A tyrosine sits midway along a helical patch of the flagellar protein FliJ, with leucines and other aromatic rings nearby and polar residues around them. This patch is the target of a nanobody whose side chains we follow through a series of swaps.

The target sequence is: MKKSDRIKTLVELKAEQEKNALKGLGIYQRKLTELENQVESLKSYRNEYQESFNQLGRDGIKISQVLEFKSFIDKLDQAIEGQEHAMCLCKEELMQKRKMWESIHHKTNGLQKVLDSTIAVETQLKSRKEQSEMDERASRLGRNSKDGI

The nanobody starts as: QVQLQESGGGLVQAGGSLRLSCATSTHDDLTVRMAWFRQAPGKEREFVAVLRLPLGKTDYANSVKNRFTISRDNAKNTVYLQMNSLKPEDTAVYYCAAKDVLYINSPNLDSYNWGQGTQVTVSS

Here is the predicted structure of the unmutated complex.
């Protein structure tokens, strides 16, 4: 088994690890995008609800309407805080997944360079061996020809 | 997560009236849309009416405007669809749907929590 065959196996193993890490990174990126959209929805709705309440207040309002508003805003603020925390945790996991992928990527690239160099050396040695064998065969043919003389 | 149970469907003659009811759970305080959709055989589910909570604004599909009224009884945690001047074209399974504020900007029907549906049949 050639040295390059063994190195190629390691490169293929690392490339598979890199592919799996990239898939994991993609999952967390999609999760982060969903969480970001949810936070934006909550904040946008909170702003619209606050503005609608402010306009109602200009026309005079009942105490019960104020209490309902405060209760719902408190629930919205709790939901926003919870989702922002989940988003923060997702960002931390995404950073860790990205660092893992980058490490594997660099190692794979390094092994690929070693593989390419090893193949080049092996190809050159094979060419030298094949030339030597052709030279030896030509020399034997020349000796046989001379002996026939 | 809100749970929904429709009732009030049935068979009615054209020009008649029905009132659909949708019982809602009291445990989901962040529901901001309560809606009715309908689905006729072989057709896609279509919007009928929406009640925007907590302020109570309503909107209707053009095909049912001035004939259908969506309303809510907060004391009973029930949303209603009053259907007047019914036509054979109104024949469908009617679904109650609720949307949480987290998904208010999503256009996807999967963002709604759906009831099981109730059949309304309007005969000629």
């Amino acid at each position: 088994m050639k040295k390059s065959d063994r190195i190629k196996t390691l490169v293929e193993l690392k490339a598979e690890q890199e592919k799996n890490a990239l898939k994991g990174l993609g999952i967390y990126q999609r999760k982060l995008t969903e969480l970001e959209n949810q936070v934006e929805s909550l904040k946008s709705y909170r702003n619209e609800y606050q503005e609608s309440f402010n306009q109602l207040g200009r026309d005079g309002i009942k105490i019960s309407q104020v209490l309902e508003f405060k209760s719902f805003i408190d629930k919205l603020d709790q939901a926003i805080e919870g989702q922002e925390h989940a988003m923060c945790l997702c960002k931390e996991e995404l950073m860790q997944k990205r660092k893992m992928w980058e490490s594997i990527h660099h190692k794979t690239n390094g092994l690929q360079k070693v593989l390419d160099s090893t193949i080049a050396v092996e190809t050159q040695l094979k060419s030298r061996k094949e030339q030597s064998e052709m030279d030896e065969r030509a020399s034997r043919l020349g000796r046989n020809s001379k002996d026939g003389i | 997560q809100v749970q929904l149970q429709e009732s009030g469907g049935g068979l009615v003659q054209a020009g008649g009236s029905l009132r659909l009811s949708c019982a809602t759970s009291t445990h989901d305080d962040l529901t901001v849309r309560m809606a009715w959709f309908r689905q006729a055989p072989g057709k896609e589910r279509e919007f009928v009416a929406v009640l925007r909570l907590p302020l109570g604004k309503t909107d209707y599909a053009n095909s049912v405007k001035n004939r259908f009224t969506i309303s809510r009884d907060n004391a009973k945690n029930t949303v209603y669809l009053q259907m007047n001047s019914l036509k054979p074209e109104d024949t469908a399974v009617y679904y109650c749907a609720a949307k949480d504020v987290l998904y208010i900007n999503s256009p996807n029907l999967d963002s709604y929590n759906w009831g099981q549906g109730t059949q309304v049949t309007v005969s000629s």

Residues are numbered sequentially along each chain, not by an antibody scheme, which makes that tyrosine Y45. All structures here are computed, as is every verdict on whether a swap helps, hurts or leaves binding alone; nothing is measured.

At the start, the nanobody's CDR1 loop meets target Y45, F72 and K75, CDR2 meets Y45, Y49 and F72, and CDR3 covers Q38, S41, L42, Y45, L76 and Q83. Each trial modifies the best design so far, called the reference, and is compared with it.

## Trial 1: L55M

What happens when CDR2 trades a leucine for methionine in L55M? The design ranks about the same, so the reference stays. Both side chains rest against target Y49, which suggests that a flexible hydrophobic chain serves this ring about as well as a branched one.

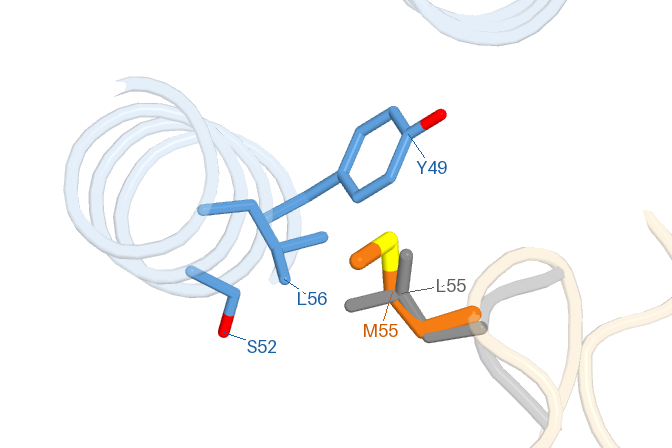
L55M is shown with target Y49, S52 and L56, with the old side chain gray, the new one orange and the target's residues blue. Only one of the repeated predictions is pictured each time, with dashes for its possible hydrogen bonds; the discussion ignores those that don't recur across predictions.

## Trial 2: D29E and V101Y

How does the nanobody fare with D29E in CDR1 and V101Y in CDR3 together? Predicted affinity falls sharply, and neither swap is kept. In the reference, binder D29 forms a salt bridge with target K75, while binder V101 nestles against target L42, Y45 and L76.

The variant cannot be placed reliably on the target. Glutamate preserves the charge whereas tyrosine adds considerable bulk, so crowding at 101 is a reasonable suspicion, but a paired swap cannot settle the blame.

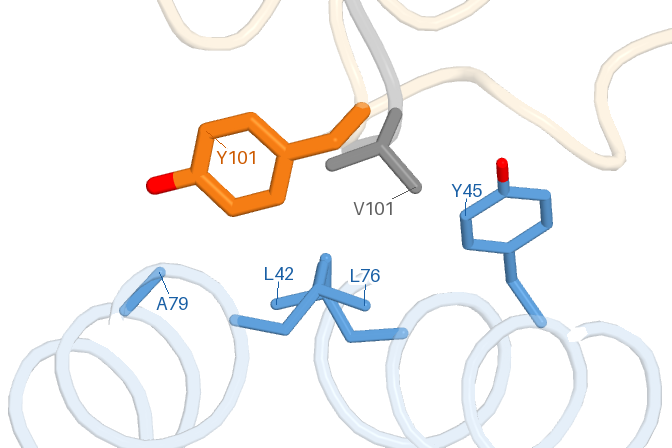
V101Y is shown among target L42, Y45, L76 and A79.

## Trial 3: V101W

What does tryptophan do at that position, with V101W as the only swap? It ranks far lower and is dropped. Valine's contacts with target L42, Y45 and L76 give way to an uncertain docking. Tryptophan is hydrophobic enough for such neighbours, so the likelier difficulty is fitting its double ring among them.

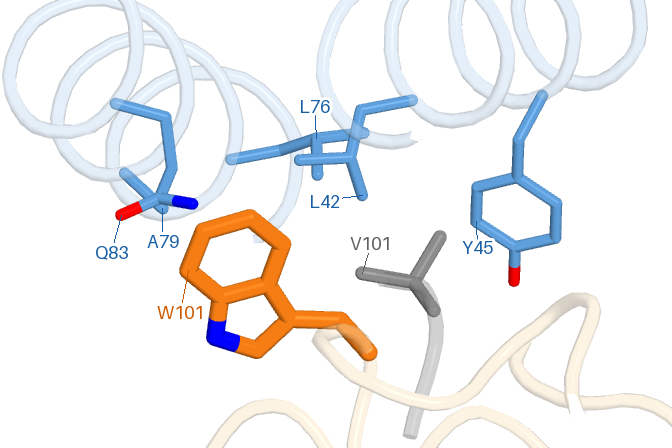
V101W appears with target L42, Y45, L76, A79 and Q83.

## Trial 4: L30I

Does moving a side-chain branch matter, as L30I does in CDR1? Predicted affinity is essentially unchanged, and leucine stays. Binder L30 lies against target F72 and K75; isoleucine keeps those partners and also reaches L76. An added contact in a model need not bring a better ranking.

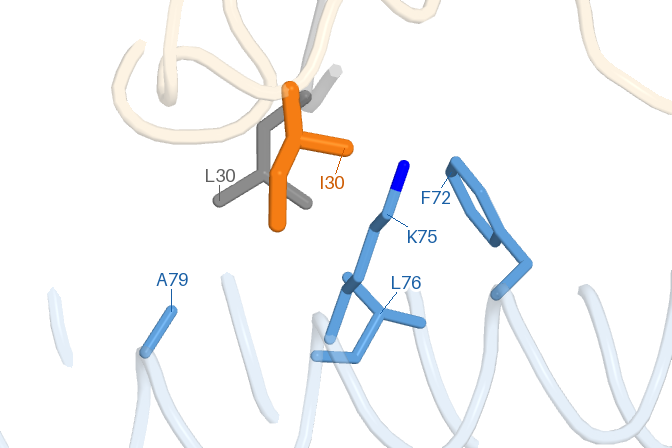
L30I is drawn beside target F72, K75, L76 and A79.

## Trial 5: I104P

What follows from putting proline into CDR3 with I104P? The swap is expected to hurt, and it is set aside. Binder I104 only grazes target S41 and Y45, yet the proline variant has no dependable placement. Proline restricts the backbone and removes its amide hydrogen, so the cost may lie in the shape of the loop.

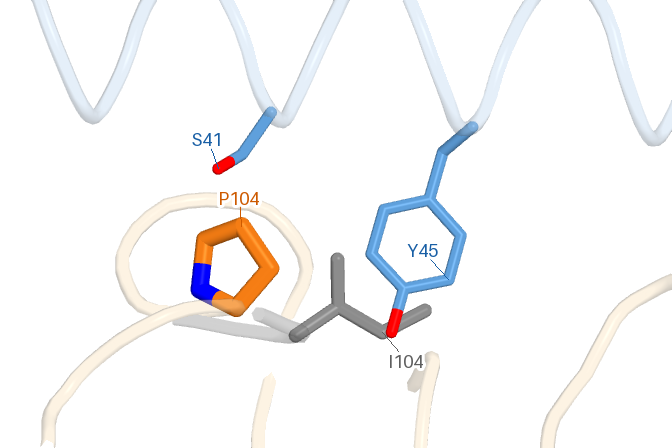
I104P is shown near target S41 and Y45.

## Trial 6: L102E

How is a negative charge received when CDR3 takes L102E? This design ranks lower, leaving the starting nanobody as the reference. Binder L102 sits against target Q38, L42 and Q83, while the glutamate version yields no trustworthy complex. Although glutamines can hydrogen-bond to a carboxylate, shedding water from a charge beside target L42 probably costs more than it returns.

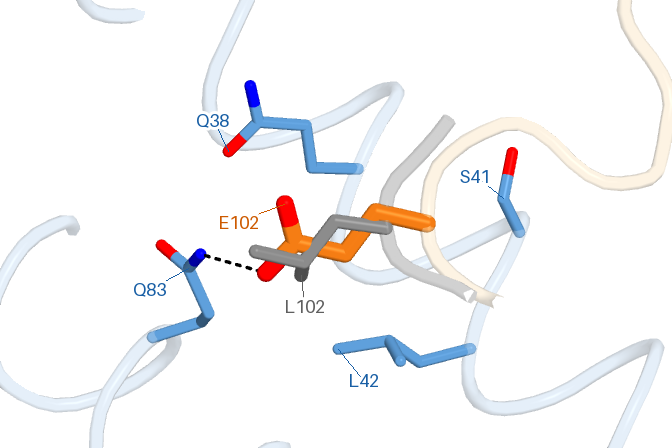
L102E appears alongside target Q38, S41, L42 and Q83.

## Trial 7: P54N

And if CDR2 exchanges its proline for asparagine, in P54N? Predicted affinity rises, and this design becomes the reference. Binder N54 touches target Y49 and F72 just as proline did, while its neighbour L55 gains a contact with target E48. With the partners at 54 unchanged, one plausible reading is that a freer backbone lets the loop settle better.

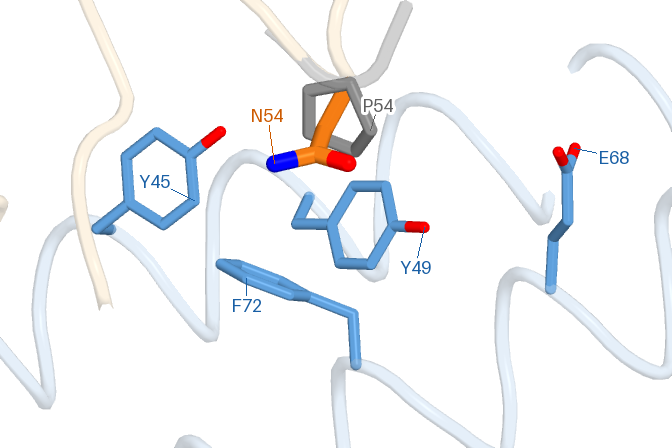
P54N is shown with target Y45, Y49, E68 and F72.

## Trial 8: L102F and N105Y

What comes of adding aromatic rings to CDR3 through L102F and N105Y? Together they are predicted to strengthen binding, and both join N54 in the reference. Binder F102 retains leucine's packing against target Q38 and L42 and its backbone hydrogen bond to S41. It also reaches target Q83, which leucine no longer touches in the preceding reference.

Binder N105 offered just a hydrogen bond to target S41. Tyrosine instead lies along S41, S44 and Y45, hydrogen-bonding to E48 and to the backbone of S44 and Y45. Nearby, binder Y103 gains a hydrogen bond to target E34. The rings seem to cover the helix more fully, though neither swap can be credited alone.

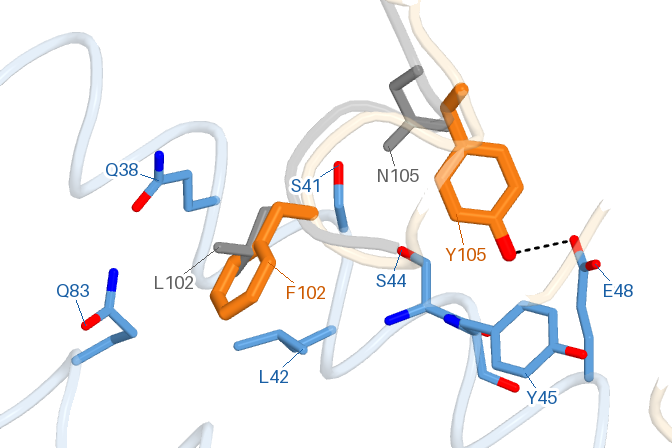
L102F and N105Y are drawn with target Q38, S41, L42, S44, Y45, E48 and Q83.

## Trial 9: V32L

How much difference does one extra carbon make in CDR1, with V32L? The design ranks far lower, and valine is retained. Leucine meets the same target rings, Y45 and F72. Elsewhere, binder Y103 gains packing against target Q38, and binder Y105 loses its hydrogen bond to the backbone of target Y45.

These small shifts do not readily explain so large a drop. The longer side chain may strain the fit around the rings.

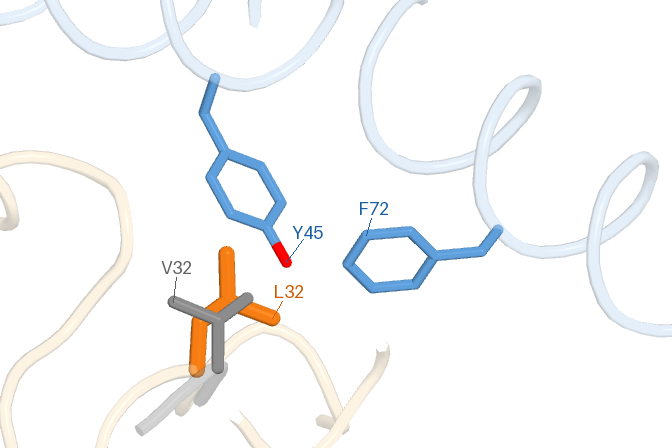
V32L is shown beside target Y45 and F72.

## Trial 10: V101L

What about the same exchange in CDR3, V101L? It is predicted to weaken binding greatly and is not carried forward. Where valine fits against target L42, Y45 and L76, leucine leaves the nanobody without a convincing position. Taken with tryptophan and, less directly, tyrosine, this points to a space with little room for anything larger than valine.

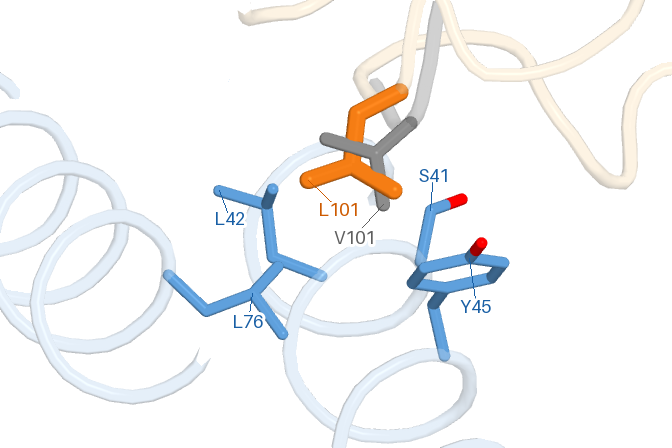
V101L appears among target S41, L42, Y45 and L76.

## Trial 11: D29M

What is the effect of replacing a CDR1 acid with methionine in D29M? The ranking hardly moves, so the reference keeps aspartate. Both the packing and the salt bridge with target K75 disappear, and methionine finds no lasting partner. That charge pair apparently contributes little, as often happens when water competes for both charges.

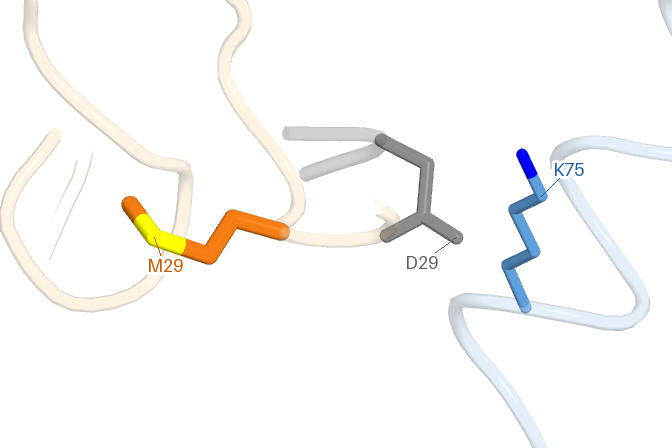
D29M is drawn with target K75.

## Trial 12: L55F and I104R

How do L55F in CDR2 and I104R in CDR3 perform as a pair? Predicted affinity falls, and both are discarded. Binder L55 leans on target Y49, whereas phenylalanine spreads over Y45, E48, Y49 and S52. Binder I104 merely brushes target Y45, whereas arginine packs against it and hydrogen-bonds to S41 and S44.

However, binder V101 loses touch with target L42 and L76, and the binder's framework residue K76 loses its salt bridge to target E68. The larger side chains may shift the nanobody, gaining local contacts at the expense of the overall fit. Either swap, or both, could be responsible.

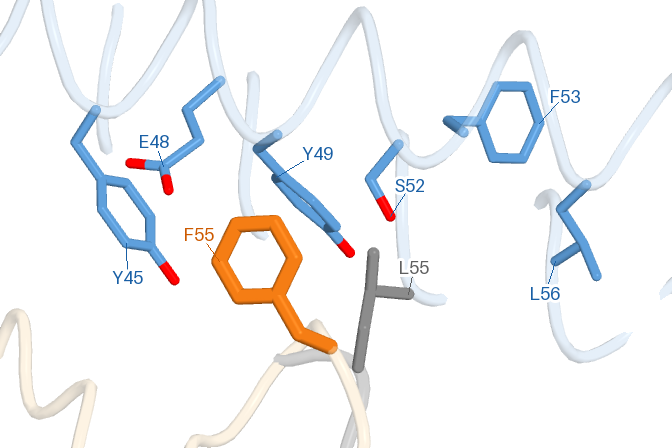
L55F is shown with target Y45, E48, Y49, S52, F53 and L56.

## Trial 13: V32Y

What happens when V32Y gives CDR1 an aromatic ring? The swap is expected to hurt badly, and the reference stands. Valine's packing against target Y45 and F72 is replaced by a complex too uncertain to interpret. As with leucine here, excess size is the likely trouble: aromatic neighbours favor another ring only if it has room.

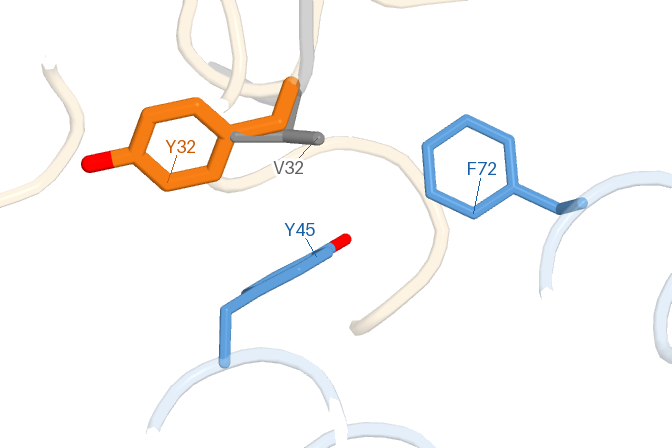
V32Y appears next to target Y45 and F72.

## Trial 14: V101A

Where does trimming a CDR3 side chain to a methyl group lead, in V101A? The design ranks higher and becomes the reference. Alanine gives up valine's contacts with target L42 and L76, stays against Y45, and makes a backbone hydrogen bond to S41. Meanwhile, binder L30 picks up target K75 and L76, and binder Y103 packs against target Q38.

A smaller residue probably lets the loops draw closer to the helices. That reading also fits the poor showing of every larger replacement at 101.

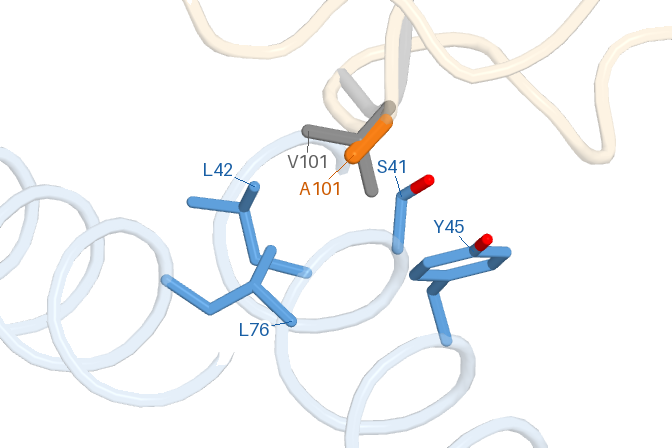
V101A is drawn among target S41, L42, Y45 and L76.

## Trial 15: V32A

How does the same trimming play out in CDR1, with V32A? It is predicted to weaken binding, so valine stays. Alanine still touches target Y45 but no longer reaches F72. Since leucine and tyrosine rank lower by wider margins, valine appears large enough to span both rings without crowding them.

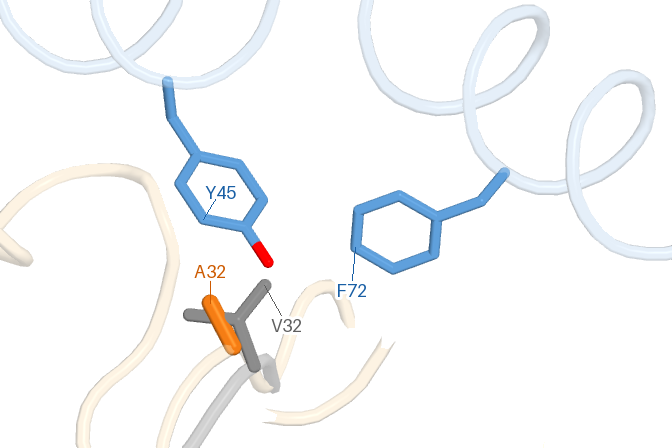
V32A is shown with target Y45 and F72.

## The resulting nanobody

The best design overall carries P54N, V101A, L102F and N105Y. It ranks far above the starting nanobody, and its interface is predicted with confidence.

Its sequence is: QVQLQESGGGLVQAGGSLRLSCATSTHDDLTVRMAWFRQAPGKEREFVAVLRLNLGKTDYANSVKNRFTISRDNAKNTVYLQMNSLKPEDTAVYYCAAKDAFYIYSPNLDSYNWGQGTQVTVSS

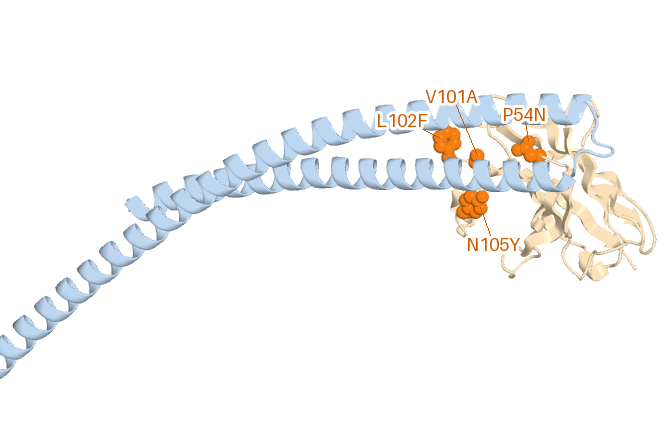
The whole final complex is shown with the target pale blue, the binder pale orange and the side chains that differ from the start as orange spheres.

## What FliJ asks of a binder

The predictions favor a close fit around target Y45, which binder V32, N54, A101, I104 and Y105 all contact in the final model. Size is most sensitive at binder positions 101, where alanine does best, and 32, where valine outranks both smaller and larger replacements. At 54, asparagine is preferred to proline; it ends up hydrogen-bonded to target Y45 while resting against Y49 and F72.

Larger rings are favored in CDR3 as the pair F102 and Y105. The first lays a nonpolar face against target Q38, L42 and Q83, and the second combines packing with hydrogen bonds around S44, Y45 and E48. Between them, binder Y103 hydrogen-bonds to target E34 and Q38. Binder positions 30 and 55 accept similar-sized hydrophobic side chains, and the charge at 29 appears dispensable.

The predictions argue against anything larger than valine at binder positions 32 and 101, glutamate at 102, proline at 104, and F55 combined with R104. They favor compact side chains where the fit is tight and aromatic ones where CDR3 has room to lie along the helix.